Edits to a minibinder against a bacterial NAD(+) diphosphatase

The target was an NAD(+) diphosphatase from Gammaproteobacteria, possibly a single domain of the full enzyme. Its site consisted mostly of loops, with some strand and the edge of a helix. The binder was a 66-residue chain with four strands and a helix near its C-terminus.

Target sequence: MIVIVEHEGACLLGRQAGWPEKRYSTLAGFVEPGETLEQAVRREVAEEAGVEVLDCDYHSSQPWPFPGSLMLGFTATAARRDIRLADGELEDARWFTAAEIVAALRAGELRLSPSISVSYRLIEHWLAGQGIDLAAELAALPS

Starting binder: HLRLQIRRPWVLDGVRYVAELFRDDAGDFVATIRRADSPEPIDRADLKATSDDPDVEWTRAGRAFI

In silico complex, binder last:
């Protein structure tokens, strides 16, 4: 599963150690035996970022060659913004408003996943709801 | 020199892609995603090795691209 978590006009993005410089993405993890998809979303967000999920909804799915998996994409709402990186999975996690994402992209301080990924699609979907066209913003970046 | 470790083609929305993992002379890894009909990568990740096992590094590469 992979999930974009929002709280009051901001979304939660994270990164693992060793990722390409300035790369942030939505949170992701594997469904464990005995879980529903929604239980896996709730567990992974709590484990990786210490964030309590109130609600989540299925968005989309895609095949993924790493290691050969099916990615199931969700949107979710958080109870609060306090972050705790207790399990060492993430090197950093941050809340971004839509304006902060745009500013960070323009400043070269943020890189997103490739446009073929569910993470990109989830962020694109969320930004559209905030009045931002992600494809247009990326097209306007200096090379 | 980059030495190919893993290559996985896949199809998404009718388009053929290839994901590849390479090992460099220092023993670290480079992962790329490209269209099957193009030598130029859509995305690239340079990964400091945490394991000698390419399958471990393959999974880490997937996290970096998603």
């Amino acid at each position: 599963m992979i999930v974009i978590v929002e709280h009051e006009g901001a979304c939660l993005l994270g990164r693992q150690a060793g990722w390409p410089e300035k790369r942030y993405s939505t949170l992701a993890g594997f469904v464990e035996p005995g879980e529903t998809l929604e239980q896996a979303v709730r567990r992974e967000v709590a484990e990786e970022a210490g964030v309590e999920v109130l609600d989540c909804d299925y968005h989309s799915s895609q095949p993924w060659p790493f290691p050969g998996s099916l990615m199931l994409g969700f949107t979710a709402t958080a109870a609060r913004r306090d972050i705790r990186l207790a399990d060492g999975e993430l090197e950093d996690a941050r809340w971004f408003t839509a304006a902060e994402i745009v500013a960070a992209l323009r400043a070269g301080e943020l890189r997103l996943s490739p446009s073929i990924s569910v993470s990109y699609r989830l962020i694109e979907h969320w930004l559209a709801g905030q009045g931002i066209d992600l494809a247009a913003e990326l097209a306007a970046l200096p090379s | 020199h980059l030495r190919l470790q893993i290559r996985r083609p896949w199809v998404l929305d009718g388009v053929r892609y290839v994901a590849e993992l390479f090992r460099d002379d220092a023993g670290d890894f480079v992962a790329t995603i490209r269209r099957a009909d193009s030598p130029e990568p859509i995305d690239r990740a340079d990964l400091k090795a945490t394991s000698d096992d390419p399958d471990v590094e393959w999974t880490r590469a997937g996290r970096a691209f998603i």

At the site, the target presented a proline-rich, aromatic ridge from P63 to P67, a loop carrying W19, P20 and R23, and a serine-rich stretch from S113 to S119 that included I116. The binder's strands lay against the ridge and target I116, while its last residue, I66, sat among target I2, W64 and M71. All structures and effects on binding described here were computed, and none has been tested experimentally.

Each variant was built on the running best, initially the starting binder, and compared with it.

I33T was flagged for a predicted loss of affinity. In the binder's third strand, isoleucine had rested against target F66. Threonine kept that contact and added target I116, but binder L12 lost target P63 and binder I66 lost target M71. A smaller, polar side chain was probably a poorer partner for this nonpolar surface.

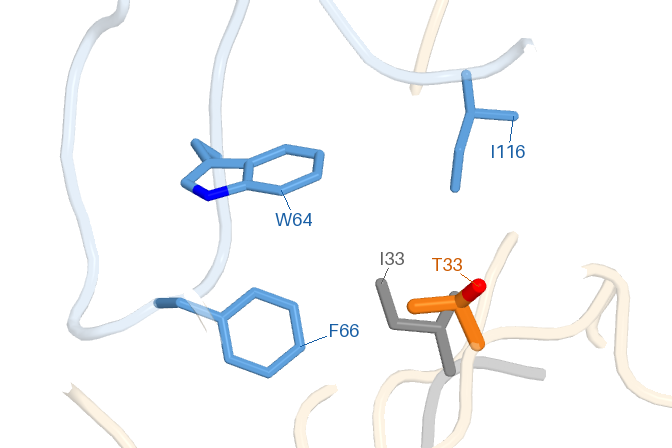
I33T beside target W64, F66 and I116, with the old side chain in gray, the new one in orange and target residues in blue. Each close-up shows one of several predicted models, with close polar atoms joined by dashes; the discussion ignores those that don't recur across predictions.

For A19I/D43E/L47I/W58I, the affinity prediction was sharply down, and the model could not place the binder reliably. Previously, binder A19 had met target P65 and F66, binder D43 had formed a salt bridge with target R23, and binder L47 had only grazed the target. Binder W58, in the helix, had covered target P65 to P67 and hydrogen-bonded to the P65 backbone. Isoleucine offers neither that broad ring nor its hydrogen-bond donor, though no single edit could be blamed.

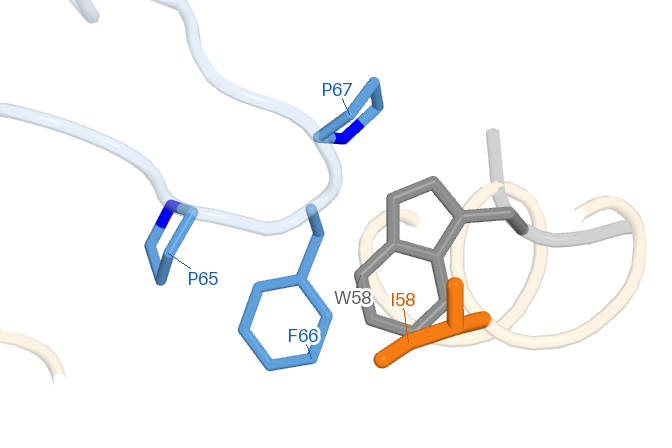
W58I with target P65, F66 and P67.

When F65H was introduced into the running best, predicted binding weakened. Histidine, at the end of the binder's helix, kept phenylalanine's contacts with target W64 and F66 and its backbone hydrogen bond to target S113. The contacts did not explain the loss.

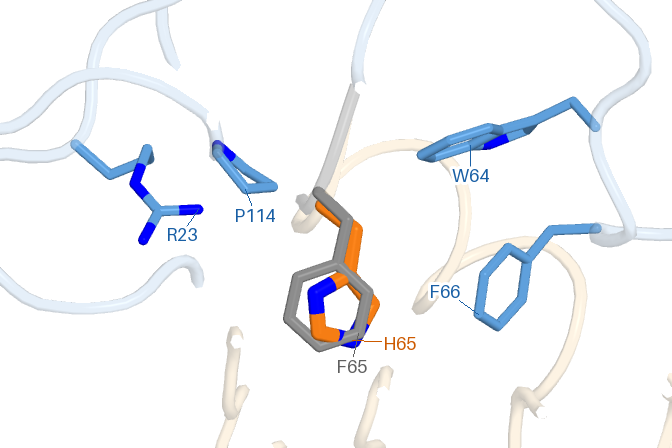
F65H with target R23, W64, F66 and P114.

A19Y drew a flag for lower predicted affinity. Tyrosine in the binder's second strand touched target P65 and F66, as alanine had, but its neighbors shifted. Binder W10 traded target I116 for W64, and binder I33 traded target F66 for I116. The large ring may have crowded a space that suited a methyl group.

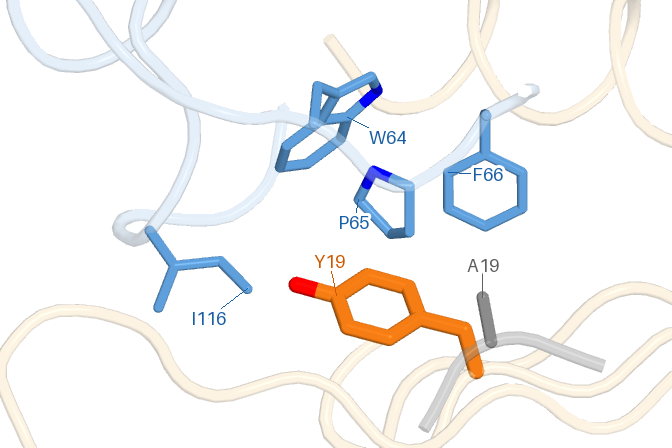
A19Y with target W64, P65, F66 and I116.

The call on L12V/L47Y/F65L/I66M was a drop in computed affinity. At binder position 12, the shorter valine met target Q62 instead of P63 and I116, while binder Y47 stayed peripheral. Binder L65 lost target W64 and the bond to S113. Binder M66 added target A28 but lost backbone hydrogen bonds to target S25 and S119. The cost could have come from any of these places.

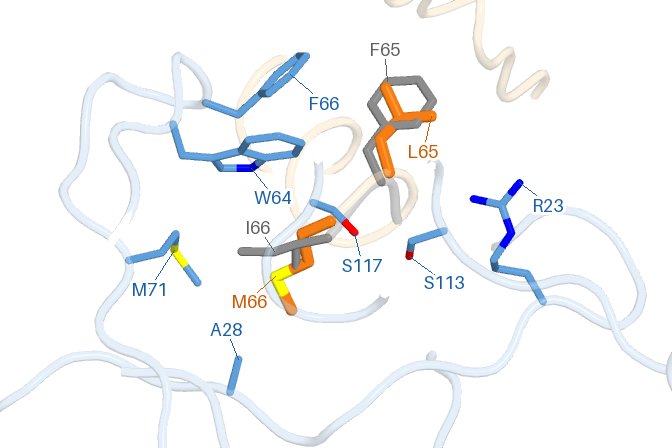
I66M and F65L with target R23, A28, W64, F66, M71, S113 and S117.

With R8I/L12V/A45E/R63D in the running best, binding was predicted to weaken. Binder E45 formed salt bridges with target R23 and R111 in place of alanine's contact with target P20. However, binder D63 gave up arginine's salt bridge with target E89, binder I8 lacked arginine's hydrogen bond to the target P67 backbone, and binder V12 again missed target P63 and I116. The new charge pairs apparently did not make up for the losses.

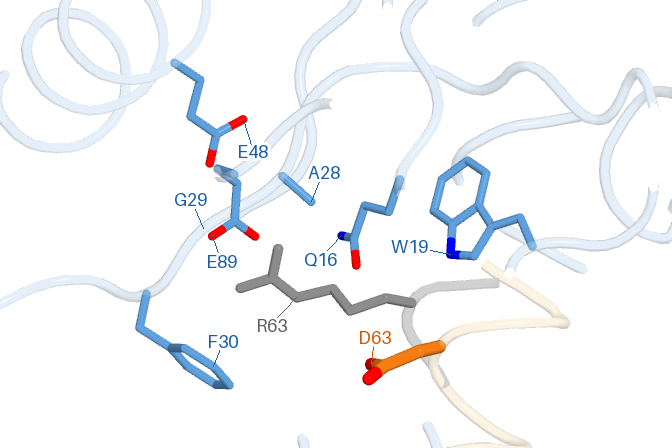
R63D with target Q16, W19, A28, G29, F30, E48 and E89.

I42L was flagged as leaving predicted affinity about the same. This residue in the binder's fourth strand brushed target P114 as isoleucine and target I116 as leucine. With so little contact, the position of the branch probably mattered little.

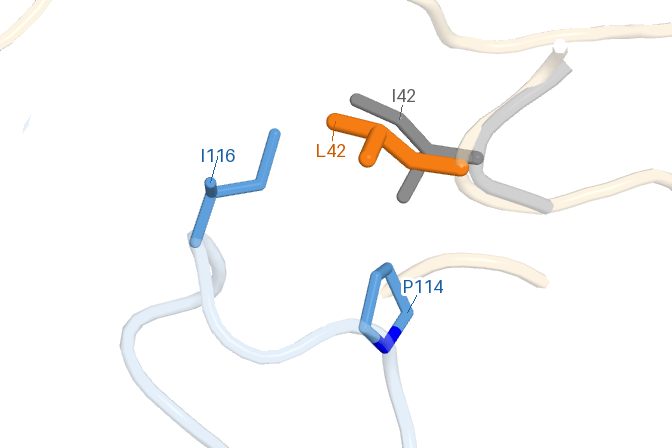
I42L with target P114 and I116.

For I66L, computed affinity went up, and the variant became the running best. Leucine occupied the same pocket of target I2, W64 and M71 and kept the backbone hydrogen bonds to target S25, S113, S117 and S119. The only added contact was between binder R63 and target A28. Leucine branches farther from the backbone than isoleucine, which may have let it fit more comfortably while the chain end stayed bonded to the serines.

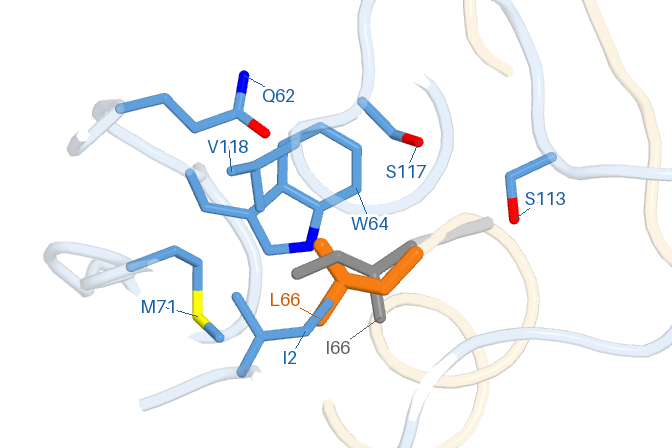
I66L with target I2, Q62, W64, M71, S113, S117 and V118.

When R63M was introduced, predicted binding was essentially unchanged, and the binder kept arginine. In the running best, this helix residue had formed salt bridges with target E48 and E89 and a hydrogen bond to the target A28 backbone. Methionine only skimmed target Q16, W19 and A28. The salt bridges seemed to add little overall, perhaps because charged groups must shed water to pair.

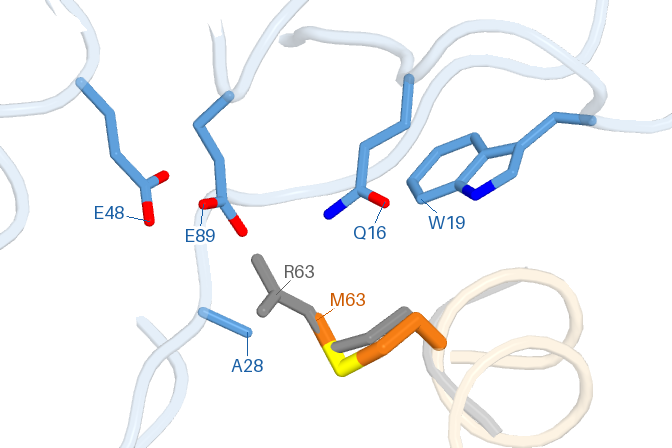
R63M with target Q16, W19, A28, E48 and E89.

R8K/L47E/F65M/L66F carried a flag for a large predicted loss of affinity. Binder K8 gained a hydrogen bond to the target P67 backbone, and binder E47 stayed clear of the target. Binder M65 lost target W64, while binder F66 reached target A28 but lost its backbone bonds to target S117 and S119. The rigid ring may have displaced the chain end, although the edits were not separated.

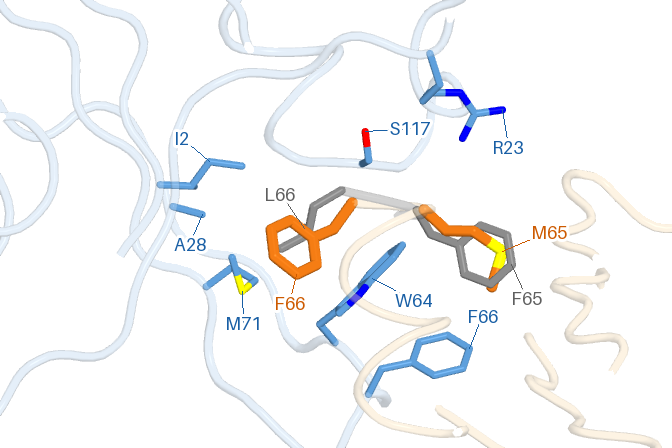
L66F and F65M with target I2, R23, A28, W64, F66, M71 and S117.

The prediction for D13G/A19P/W58M/F65Q was a steep fall in affinity, with no dependable model of the complex. The edits removed binder D13's salt bridge with target R121 and the rings of binder W58 and F65, both of which had touched target F66. Proline at binder position 19 could also have disrupted its strand, since it lacks a backbone NH.

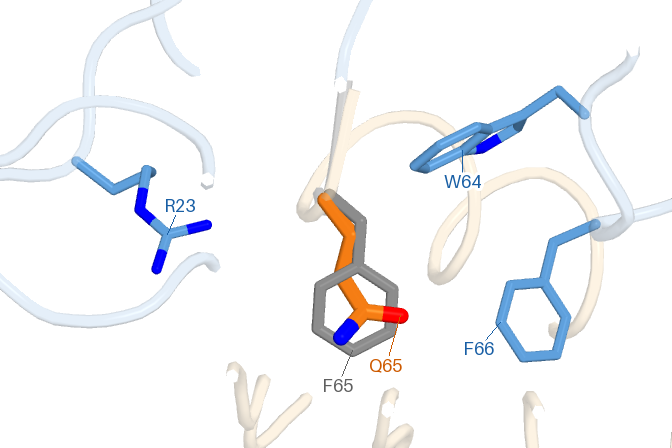
F65Q with target R23, W64 and F66.

When A45I/E57M/R60K/F65H was introduced, predicted binding improved, and all four edits were carried forward. Binder I45 offered target P20 a larger nonpolar side chain than alanine had. Binder H65 held target W64 and F66 and made a backbone hydrogen bond to target S113, while binder M57 and K60 had no lasting target contact. F65H alone had fared worse in the starting binder, so the gain may have come from the other edits or the changed background.

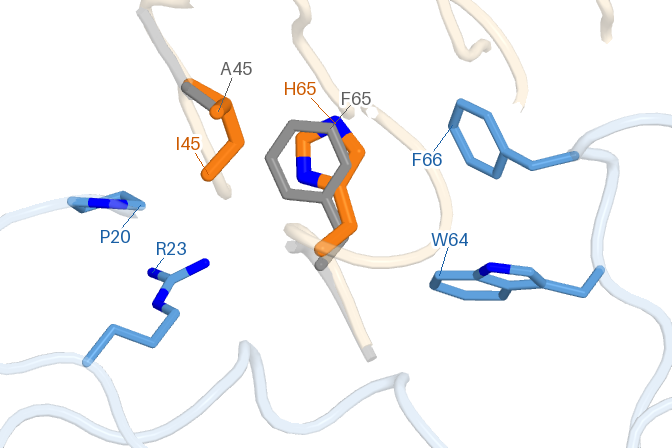
F65H and A45I with target P20, R23, W64 and F66.

R8E/Y17F/L47I/L66K was flagged for a large loss in computed affinity. Binder E8 touched target P65, binder F17 kept tyrosine's contact with target I116, and binder I47 stayed off the target. Binder K66 hydrogen-bonded to the target T26 backbone but lost target M71 and the bonds to S25 and S119. Binder G62 also lost its backbone bond to target W64. A charge in the nonpolar pocket was a plausible cause, though not an isolated one.

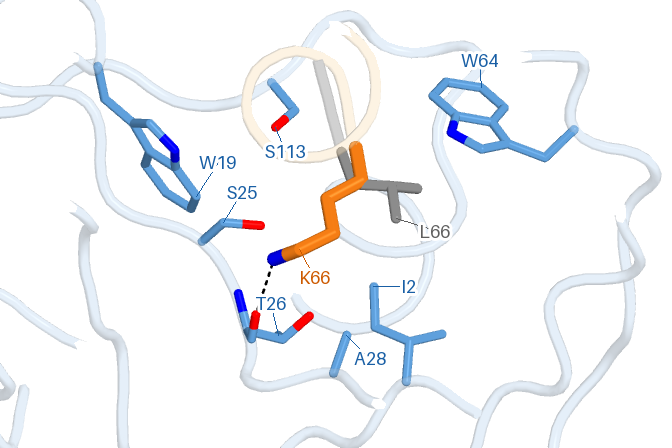
L66K with target I2, W19, S25, T26, A28, W64 and S113.

For W10Y/F29W/R63M/L66I, predicted affinity fell markedly. Tryptophan at binder position 10 had spanned target P63, P65 and I116, whereas tyrosine reached only P65. Binder I66 lacked leucine's backbone bonds to target S25 and S119, binder M63 kept only target A28, and binder W29 lay away from the interface. Since R63M had been neutral earlier, the smaller ring and the reversal of I66L were likelier contributors.

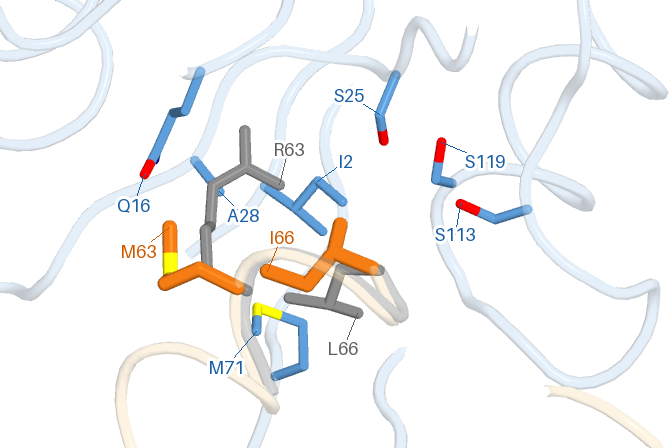
L66I and R63M with target I2, Q16, S25, A28, M71, S113 and S119.

Adding L12Q/Y17W/I33F/A64V to the running best greatly weakened predicted binding. Binder Q12 exchanged nonpolar contacts with target P63 and I116 for hydrogen bonds to target Q62 and the I116 backbone. Binder W17 and F33 both touched target I116. Binder V64 added target P20 but lost alanine's backbone bond to target R23, and binder G62 lost its bond to target W64. The added bulk may have pushed the helix out of position.

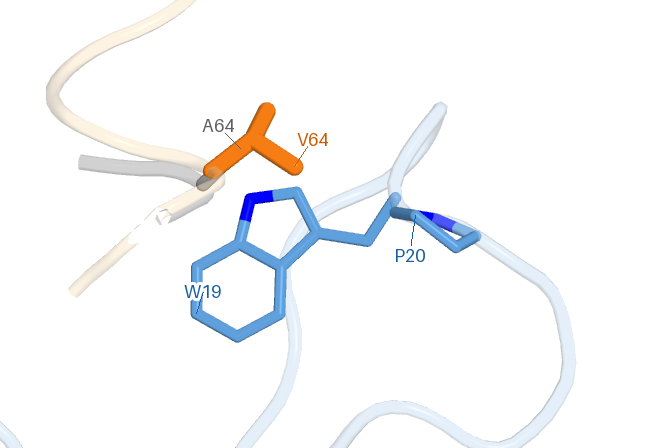
A64V with target W19 and P20.

The flag on R8W was a predicted decrease in affinity. Arginine in the binder's first strand had only glancing contact with target P65 in the running best, whereas tryptophan lay against target P65 and G68. More contact brought no benefit, and the contacts gave no clear reason why.

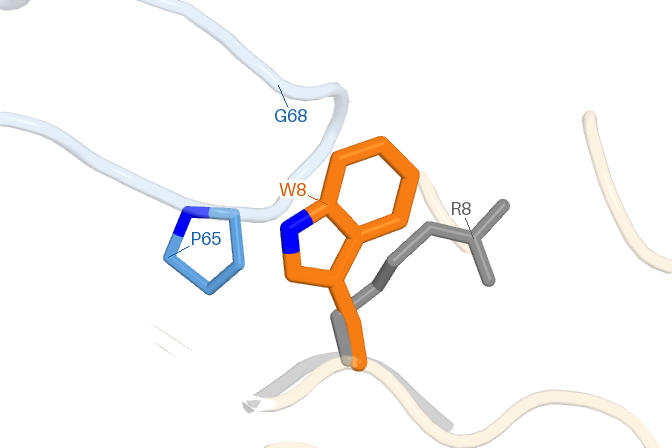
R8W with target P65 and G68.

For W10L, the computed affinity was far lower. Leucine in the binder's first strand touched target W64 and P65 but no longer reached target P63 or I116, and binder L66 lost its backbone bond to target S117. As a lone edit, it suggested that tryptophan's breadth was needed to bridge the ridge and target I116, consistent with tyrosine's reduced reach there.

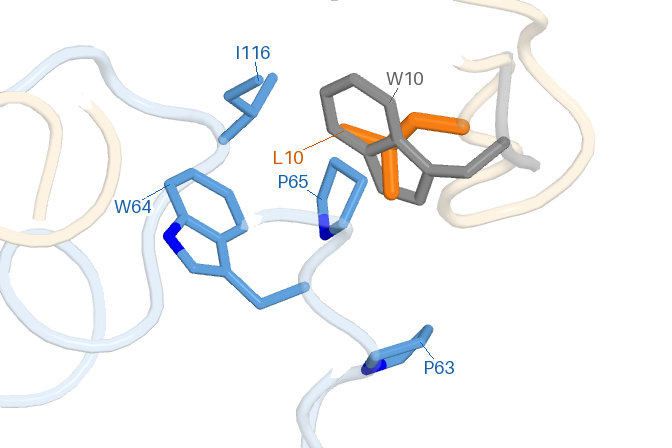
W10L with target P63, W64, P65 and I116.

When A31S was introduced, binding was predicted to improve, and the edit was kept. Alanine in the binder's third strand had made no consistent target contact, and serine only brushed target F66. Binder H65 lost its backbone bond to target S113, so the contacts did not account for the gain.

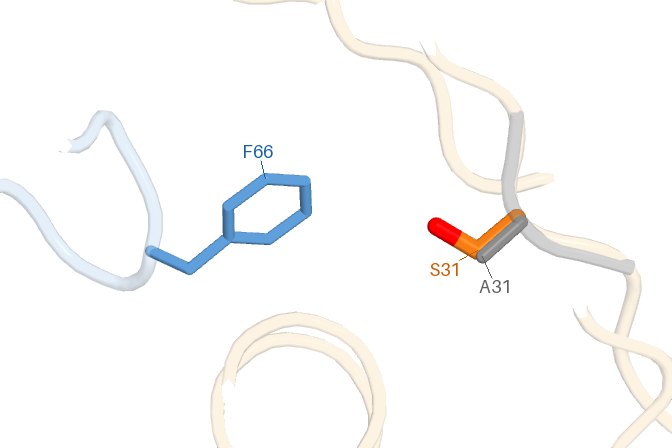
A31S with target F66.

That variant was the best overall, carrying A31S/A45I/E57M/R60K/F65H/I66L. Its interface was modeled with confidence, and its predicted binding was far better than that of the starting binder.

Final binder: HLRLQIRRPWVLDGVRYVAELFRDDAGDFVSTIRRADSPEPIDRIDLKATSDDPDVMWTKAGRAHL

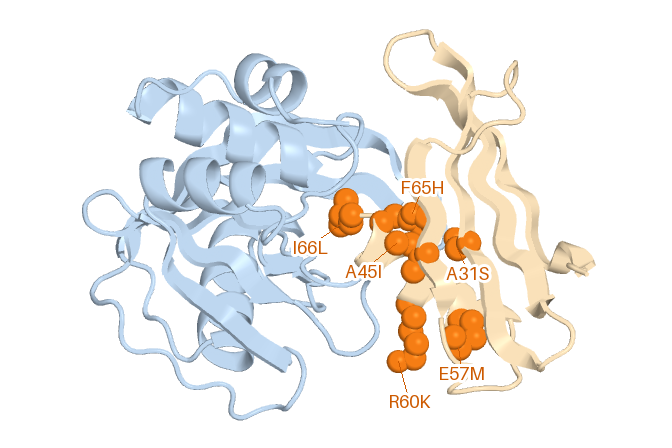
The final complex, with the target in pale blue, the binder in pale orange and side chains that differ from the start as orange spheres.

Overall, the predictions favored broad nonpolar coverage of the target's P63 to P67 ridge and I116. The clearest requirement was tryptophan at binder position 10, supported by a small residue at 19 and isoleucine at 33. Binder L12 and Y17 against target I116, W58 along the ridge and D43 opposite target R23 also stayed in place, though they were changed only in combinations. At the C-terminus, the predictions favored leucine in the pocket of target I2, W64 and M71, with its backbone bonded to the surrounding serines. The best design also had small residues at binder 62 and 64, an aromatic ring at 65 against target W64 and F66, isoleucine at 45 beside target P20, and serine at 31.

The predictions argued against shrinking binder W10, making 33 smaller and polar, or placing a large ring at 8 or 19. Variants with methionine, phenylalanine or lysine at binder 66 also fared worse, always alongside other edits. Binder positions 42 and 63 each tolerated a substitution, and extra salt bridges were no reliable route to better predicted binding.